Designing a minibinder against a PadR family regulator

The target is a PadR family transcriptional regulator from Bacillota, or possibly one domain of it. The binder is a helical protein of 81 residues.

Target sequence: MTVDKSLLAGSTTMLVLKLLDGQDMYGYQMIEELARRSERAFALKTGTLYPLLHSLEEKELIRSYEKDEGAARPRRYYHLECKGQHLLREKEVEWATFTTAVDRVLKGGVCLGSA

Starting binder: GEEIRLAAGIPLTPEMWRQYVLDAYDAARDLERLARNGAPVSDLEWKLAMVRDMHESAGPADREFFEELIRRMQEVVDARR

The two are predicted to dock like this:
Amino acid sequence: MTVDKSLLAGSTTMLVLKLLDGQDMYGYQMIEELARRSERAFALKTGTLYPLLHSLEEKELIRSYEKDEGAARPRRYYHLECKGQHLLREKEVEWATFTTAVDRVLKGGVCLGSA
Amino acid sequence: GEEIRLAAGIPLTPEMWRQYVLDAYDAARDLERLARNGAPVSDLEWKLAMVRDMHESAGPADREFFEELIRRMQEVVDARR
Repeated sequence: MTVDKSLLAGSTTMLVLKLLDGQDMYGYQMIEELARRSERAFALKTGTLYPLLHSLEEKELIRSYEKDEGAARPRRYYHLECKGQHLLREKEVEWATFTTAVDRVLKGGVCLGSA
Repeated sequence: GEEIRLAAGIPLTPEMWRQYVLDAYDAARDLERLARNGAPVSDLEWKLAMVRDMHESAGPADREFFEELIRRMQEVVDARR
């Protein structure tokens, strides 16, 4: 079962930046890792990913470089820049605020706990 | 009259197409490796679905490349059924 496309679209930038947080990756790795981490709830399409990566690089949130992997063809890796790290943190805070607010509405604000 | 699939209204660049081709070959090699290693058919189908998705984004000039690659990948999946 996959998550609805519109919900994924609202999170795609944050998720892509998160994949690059602490590790450089090339596009195929990002698709594979997102699928792995989400247990295939997210199926990130290349037609969505590569234009997004281009846009993020234009905004200097990430940068790319080619890396020779021995006998294999060089791959274009992406690296999260400091500006991108800051945006990621902002997106994570926004996400936490959003999910908390949604949960409060869905649960009617009921506090289930007593000390 | 040929049309390029646009992601969010942005035309795909030649560099993006090169990365698509490399991704498709990676998926095909992974599918073959998974099949040799006895992975579940669902894992093979996942890889095939990735390449079918790339094919949907492909322009007419690249359509035959994706169709042939998909045909070969489907044969590997079919051999496991």

The site on the target includes helical residues such as Y28, I31, E32, T46, Y50, P51 and H54, loop residues such as R40, K45 and R73, and a strand carrying R75 and R76. The binder meets it mainly through its second and third helices. All structures and effects on binding here are computed predictions, with no experimental measurement behind them. Mutations always refer to the binder, and each variant is made from, and compared with, the best design so far, the current lead.

1. Q19E, in helix 2, is superior by the score and becomes the current lead. The glutamine packs against target Y50 and R76 and hydrogen-bonds to Y78. Glutamate keeps the packing but trades that bond for a salt bridge to target R75 and a hydrogen bond to the R76 backbone. Binder D23 also pairs with R75. A negative charge probably suits this arginine-rich strand.

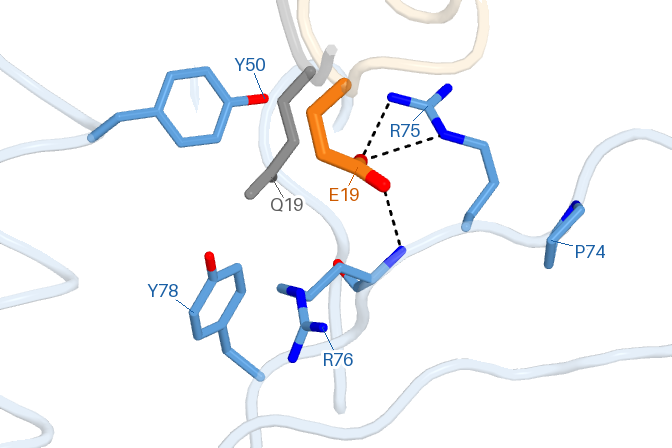
Q19E beside target Y50, R75, R76 and Y78, with the old side chain gray, the new one orange and target residues blue. These views use one predicted model apiece and draw its polar contacts as dashes; the description keeps to bonds found in a majority of the models.

2. D23M with K47M is far inferior by the score, and no reliable binding pose emerges. In the lead, D23 of helix 2 lies against target Y28, hydrogen-bonds to Y50 and pairs with R75. K47 of helix 3 hydrogen-bonds to target Y28 and pairs with E32. Methionine can replace neither salt bridge, though the two losses cannot be weighed separately.

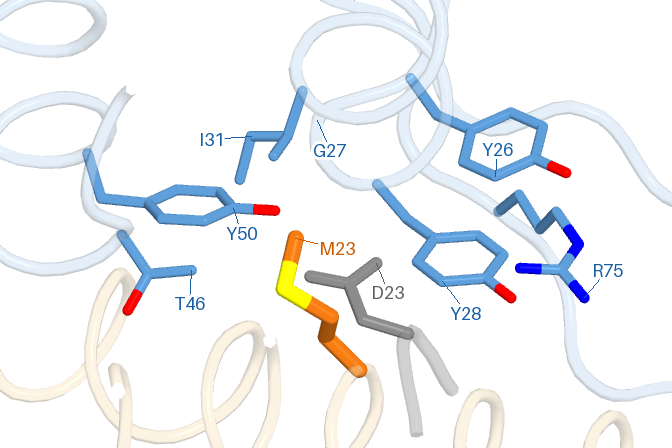
D23M with target Y28, T46, Y50 and R75.

3. M50L leaves the score essentially level, so methionine stays. This helix 3 side chain rests on target Y28 as methionine and on I31 as leucine. One nonpolar contact seems about as useful as the other.

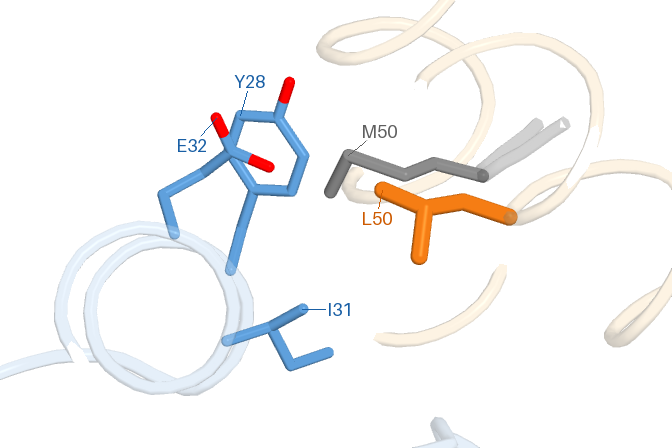
M50L with target Y28, I31 and E32.

4. With Y25R, in helix 2, the score is again about unchanged, and the mutation is not kept. The tyrosine has no consistent contact with the target. Arginine brings a positive charge near target R73 at no evident cost, perhaps because both flexible side chains can move apart.

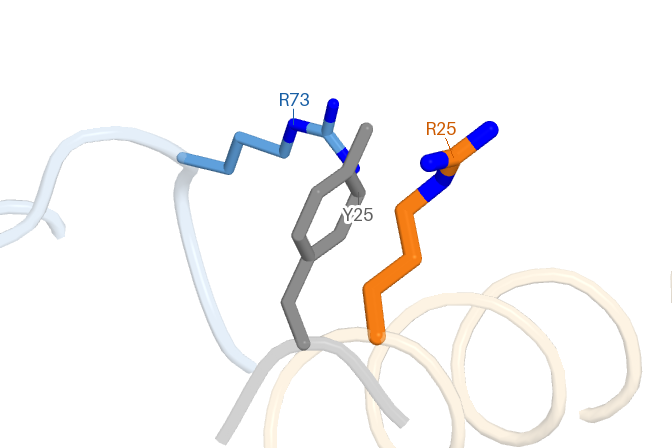
Y25R near target R73.

5. The helix 2 pair W17A and Y20E proves superior by the score, and both mutations carry forward. Neither aromatic residue holds a stable target contact in the preceding lead. A17 now grazes target R73, while E20 packs against Y50. Less bulk may let the helix seat better, or the extra acid may suit the basic site, but neither mutation can take the credit alone.

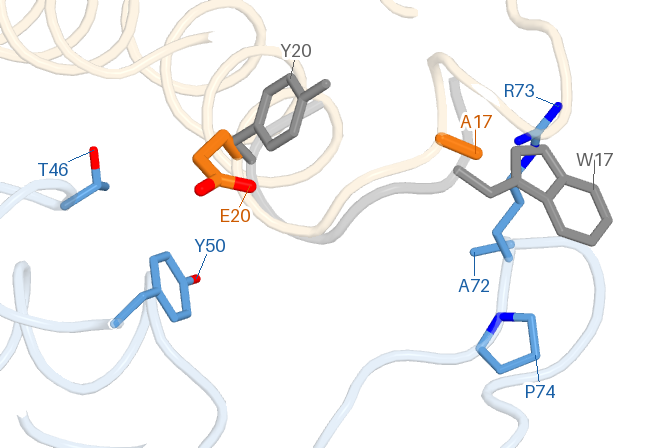
Y20E and W17A with target T46, Y50 and R73.

6. I4E, in helix 1, gives a variant superior by the score, which takes over as the current lead. Neither side chain makes a lasting contact with the target. Elsewhere, binder L12 settles onto target P51 and binder M16 onto Y50 and H54, while binder E20 leaves Y50. The effect appears indirect, and the contacts do not reveal how it arises.

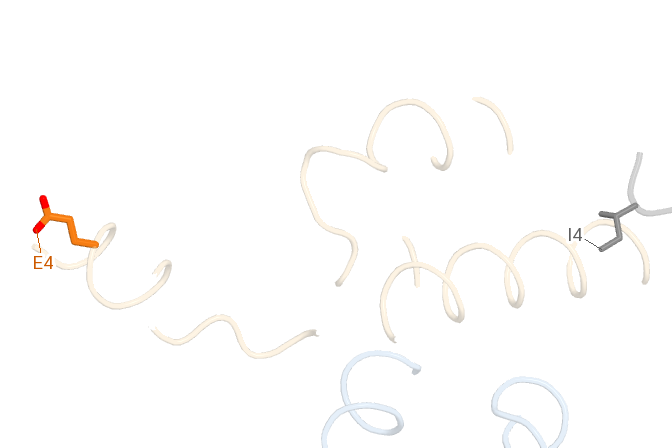
I4E, with the old binder superimposed on the new pose and no target residue close enough to draw.

7. Combining E19Q with S57Q is inferior by the score. In helix 3, S57 only brushes target T46 and G47, whereas Q57 hydrogen-bonds to the G47 backbone. Q19 recovers its bond to target Y78 but gives up the R75 salt bridge and the R76 backbone bond, and binder L12 leaves target P51. The reversion is a likely contributor, given variant 1.

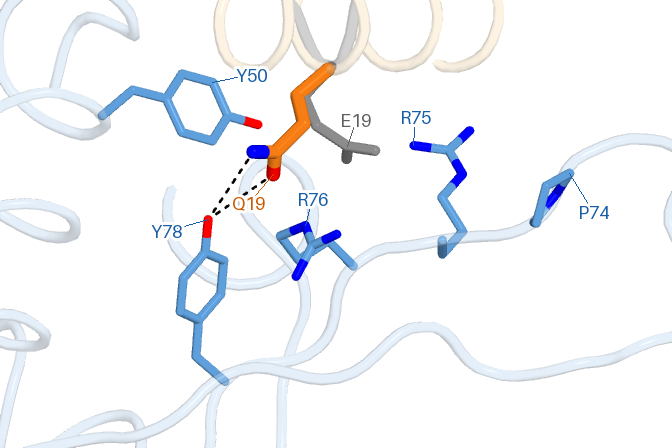
E19Q with target Y50, R75, R76 and Y78.

8. By the score, D23P is far inferior. The lead's aspartate bonds to the backbone of target Y28, the side chain of Y50 and the charge of R75. Proline merely packs against target Y28, T46 and Y50, the pose shifts, and binder L12 and M16 lose their contacts. Losing the carboxylate probably matters, as it may have in variant 2, though proline can also distort the helix.

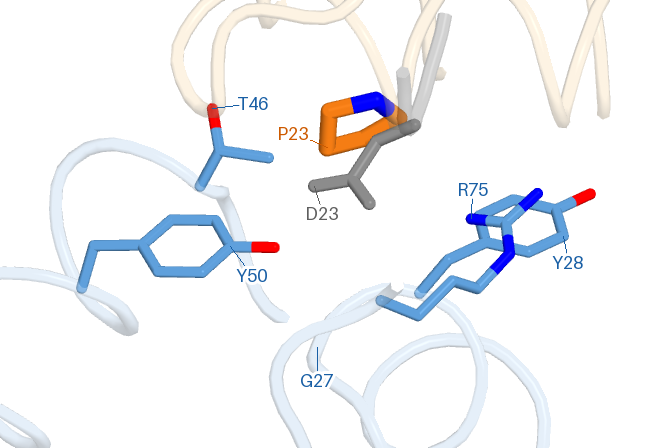
D23P with target Y28, T46, Y50 and R75.

9. E15K together with D53L is also far inferior by the score. Position 15, in helix 2, has no persistent target contact either way, and position 53, in helix 3, packs on target K45 as either residue. Binder L12 and M16 disengage from target P51, Y50 and H54, despite gains at binder E20, M54 and S57. Both mutations make the binder less negative, which may be unfavorable against so basic a site.

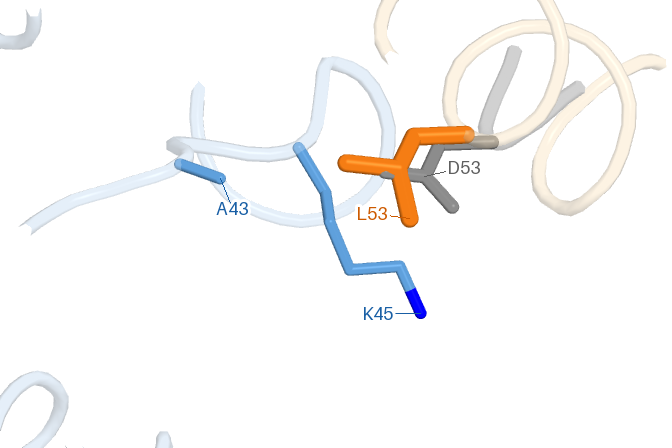
D53L with target A43 and K45.

10. The variant carrying E19D and E20Y is inferior by the score. Aspartate retains the charge and the packing on target Y50, but loses the links to R75 and R76, presumably because it is one carbon shorter. Y20 packs on target T46 and Y50 without the hydrogen bond that E20 makes to T46. Either change could be responsible.

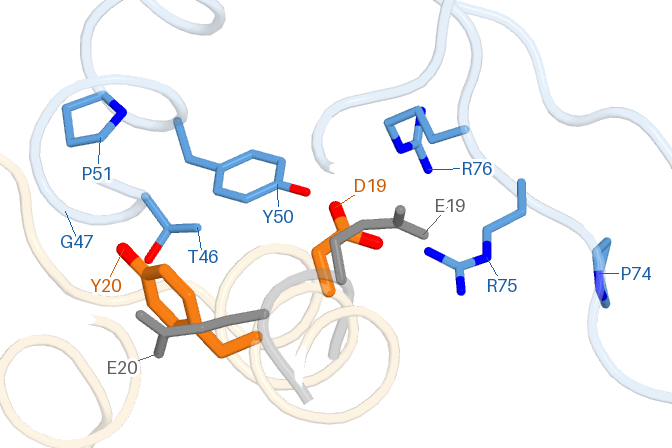
E19D and E20Y with target T46, Y50, R75 and R76.

11. D53E makes little difference to the score, and aspartate is retained. Both acids pack against target K45, and a new backbone hydrogen bond from binder E19 to target R75 brings no clear gain. Position 53 seems to tolerate the extra length when the charge is preserved.

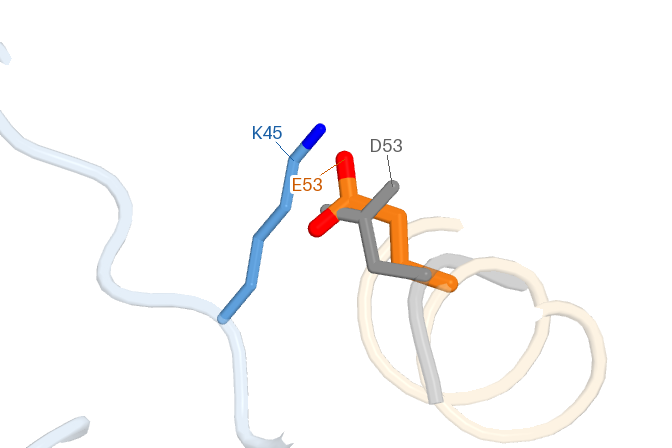
D53E beside target K45.

12. Pairing E19Q with L22K yields a design inferior by the score. In helix 2, L22 lies against target R73 and R75, while lysine instead hydrogen-bonds to the backbone of P74. Binder positions 19 and 23 both lose their salt bridges to target R75. Removing an acid and adding a base probably works against this arginine patch, though the lysine's own share is unknown.

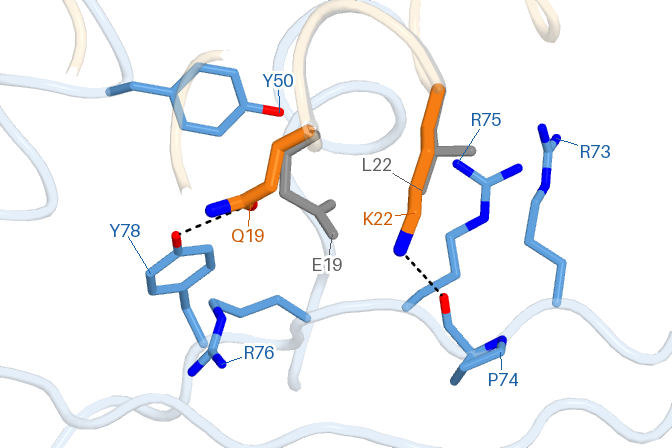
E19Q and L22K with target Y50, R73, P74, R75 and R76.

13. D26Y, in helix 2, comes out far inferior by the score. The aspartate packs on target Y28 and forms a salt bridge with R75. Tyrosine lies against target R75 and bonds to the R73 backbone, while binder E19 switches its salt bridge from R75 to R76 and binder L22 loses R75. The ring appears to disrupt the group of residues holding that arginine.

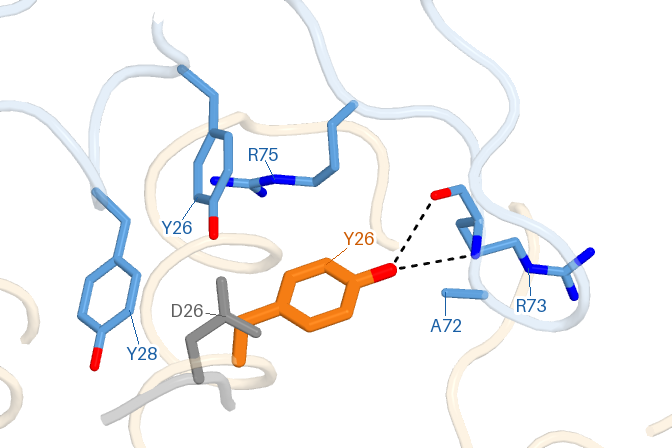
Binder D26Y with target Y28, R73 and R75.

14. A27E is far inferior by the score and leaves the binder without a dependable pose. This helix 2 alanine sits directly against target Y28. Glutamate probably lacks room there, and it would also put a negative charge near target E32.

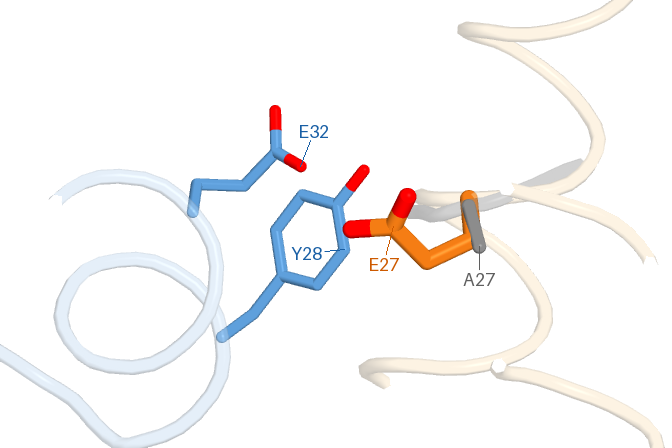
A27E with target Y28 and E32, the variant superimposed on the earlier design's pose.

15. The score rates S57L inferior. Serine and leucine both make only glancing contact with target T46 and G47, so the larger side chain gains no real packing. The contacts do not explain the decline.

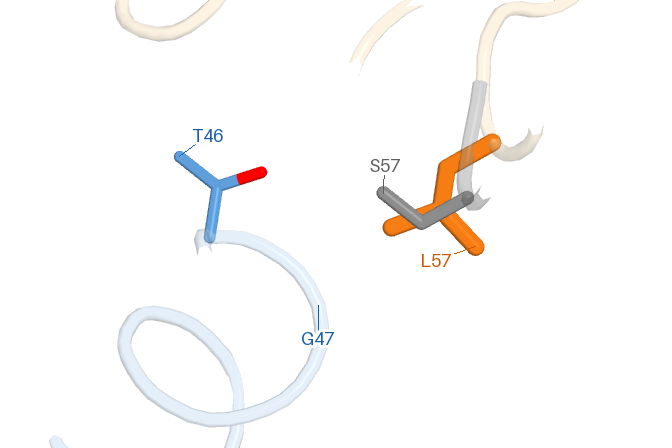
S57L with target T46 and G47.

16. Introducing E20W and D53W is inferior by the score. W20 spreads over target T46, G47 and Y50 but lacks the hydrogen bond to T46. W53 adds target A43 to the existing K45 contact, while binder L12 leaves target P51. The added surface apparently fails to make up for losing two acids, though their effects are not separable.

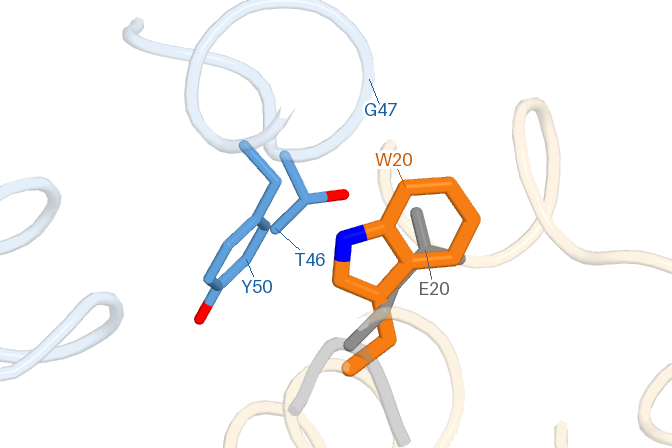
E20W with target T46, G47 and Y50.

17. L12I plus D43S is far inferior by the score. In the binder's loop, L12 packs on target P51, whereas I12 just grazes R73. In helix 3, serine reduces the D43 salt bridge with target R40 to a hydrogen bond. Binder M16 also loses target H54, and binder E20 moves from T46 to Y50. Either mutation might drive this rearrangement.

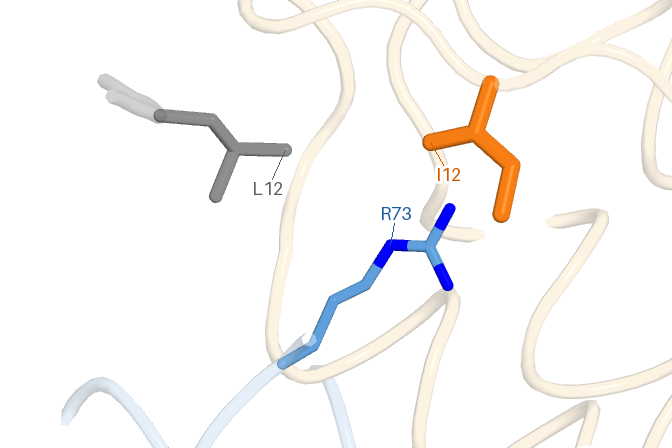
L12I with target R73, the old binder superimposed on the new pose.

18. K47L with E56Y, both in helix 3, is far inferior by the score, and the pose becomes uncertain. Leucine cannot reproduce the lysine's bonds to target Y28 and E32, while E56 has only a marginal contact with target K45 to lose. As in variant 2, losing K47 is a plausible cause, but it is never changed alone.

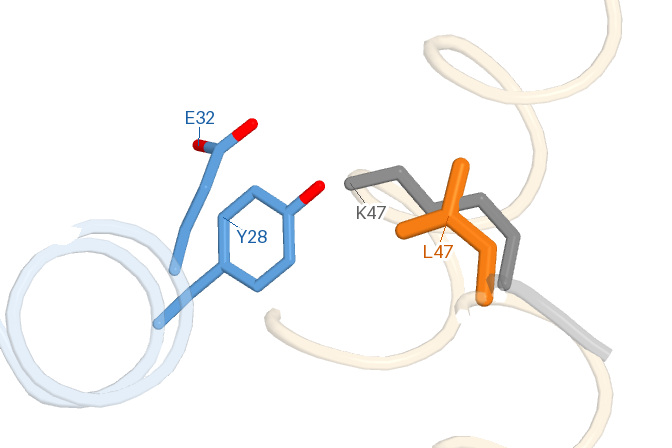
K47L with target Y28 and E32.

The best design overall is variant 6, carrying I4E, W17A, Q19E and Y20E. It is far superior to the start by the score, and its interface is predicted with confidence.

Final binder: GEEERLAAGIPLTPEMAREEVLDAYDAARDLERLARNGAPVSDLEWKLAMVRDMHESAGPADREFFEELIRRMQEVVDARR

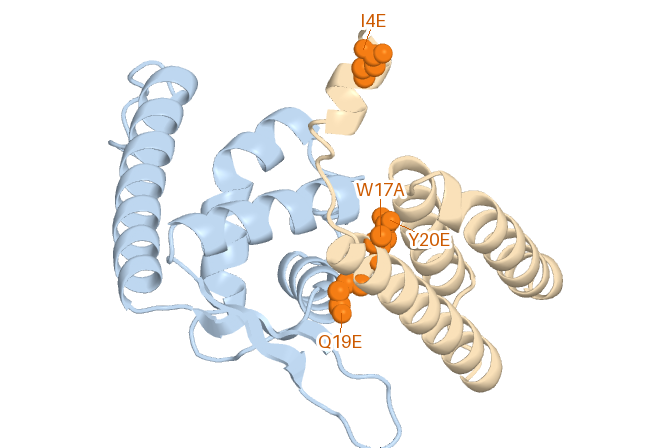
The whole final complex, with the target pale blue, the binder pale orange and side chains that differ from the start as orange spheres.

The predictions favor an acidic face on binder helix 2. E19, D23 and D26 converge on target R75, with glutamate apparently providing the reach needed at 19, and binder E20 hydrogen-bonds to target T46. Target Y28 is the other hub, held by binder D23, D26, D30, K47 and a small alanine at 27. Helix 3 supplies matching charges, with binder K47 facing target E32 and binder D43 facing target R40.

Nonpolar side chains complete the modelled interface: binder L12 and M16 on target P51, Y50 and H54, L22 along the arginines, W46 on A35, R40 and A43, and M54 on T46. Binder position 50 accepts methionine or leucine, position 53 accepts either acid, and glutamate is preferred to isoleucine at 4, away from the interface. The predictions argue against proline at 23, a large acidic residue at 27, leucine at 57, and trading the interface's charged residues for hydrophobic or aromatic bulk.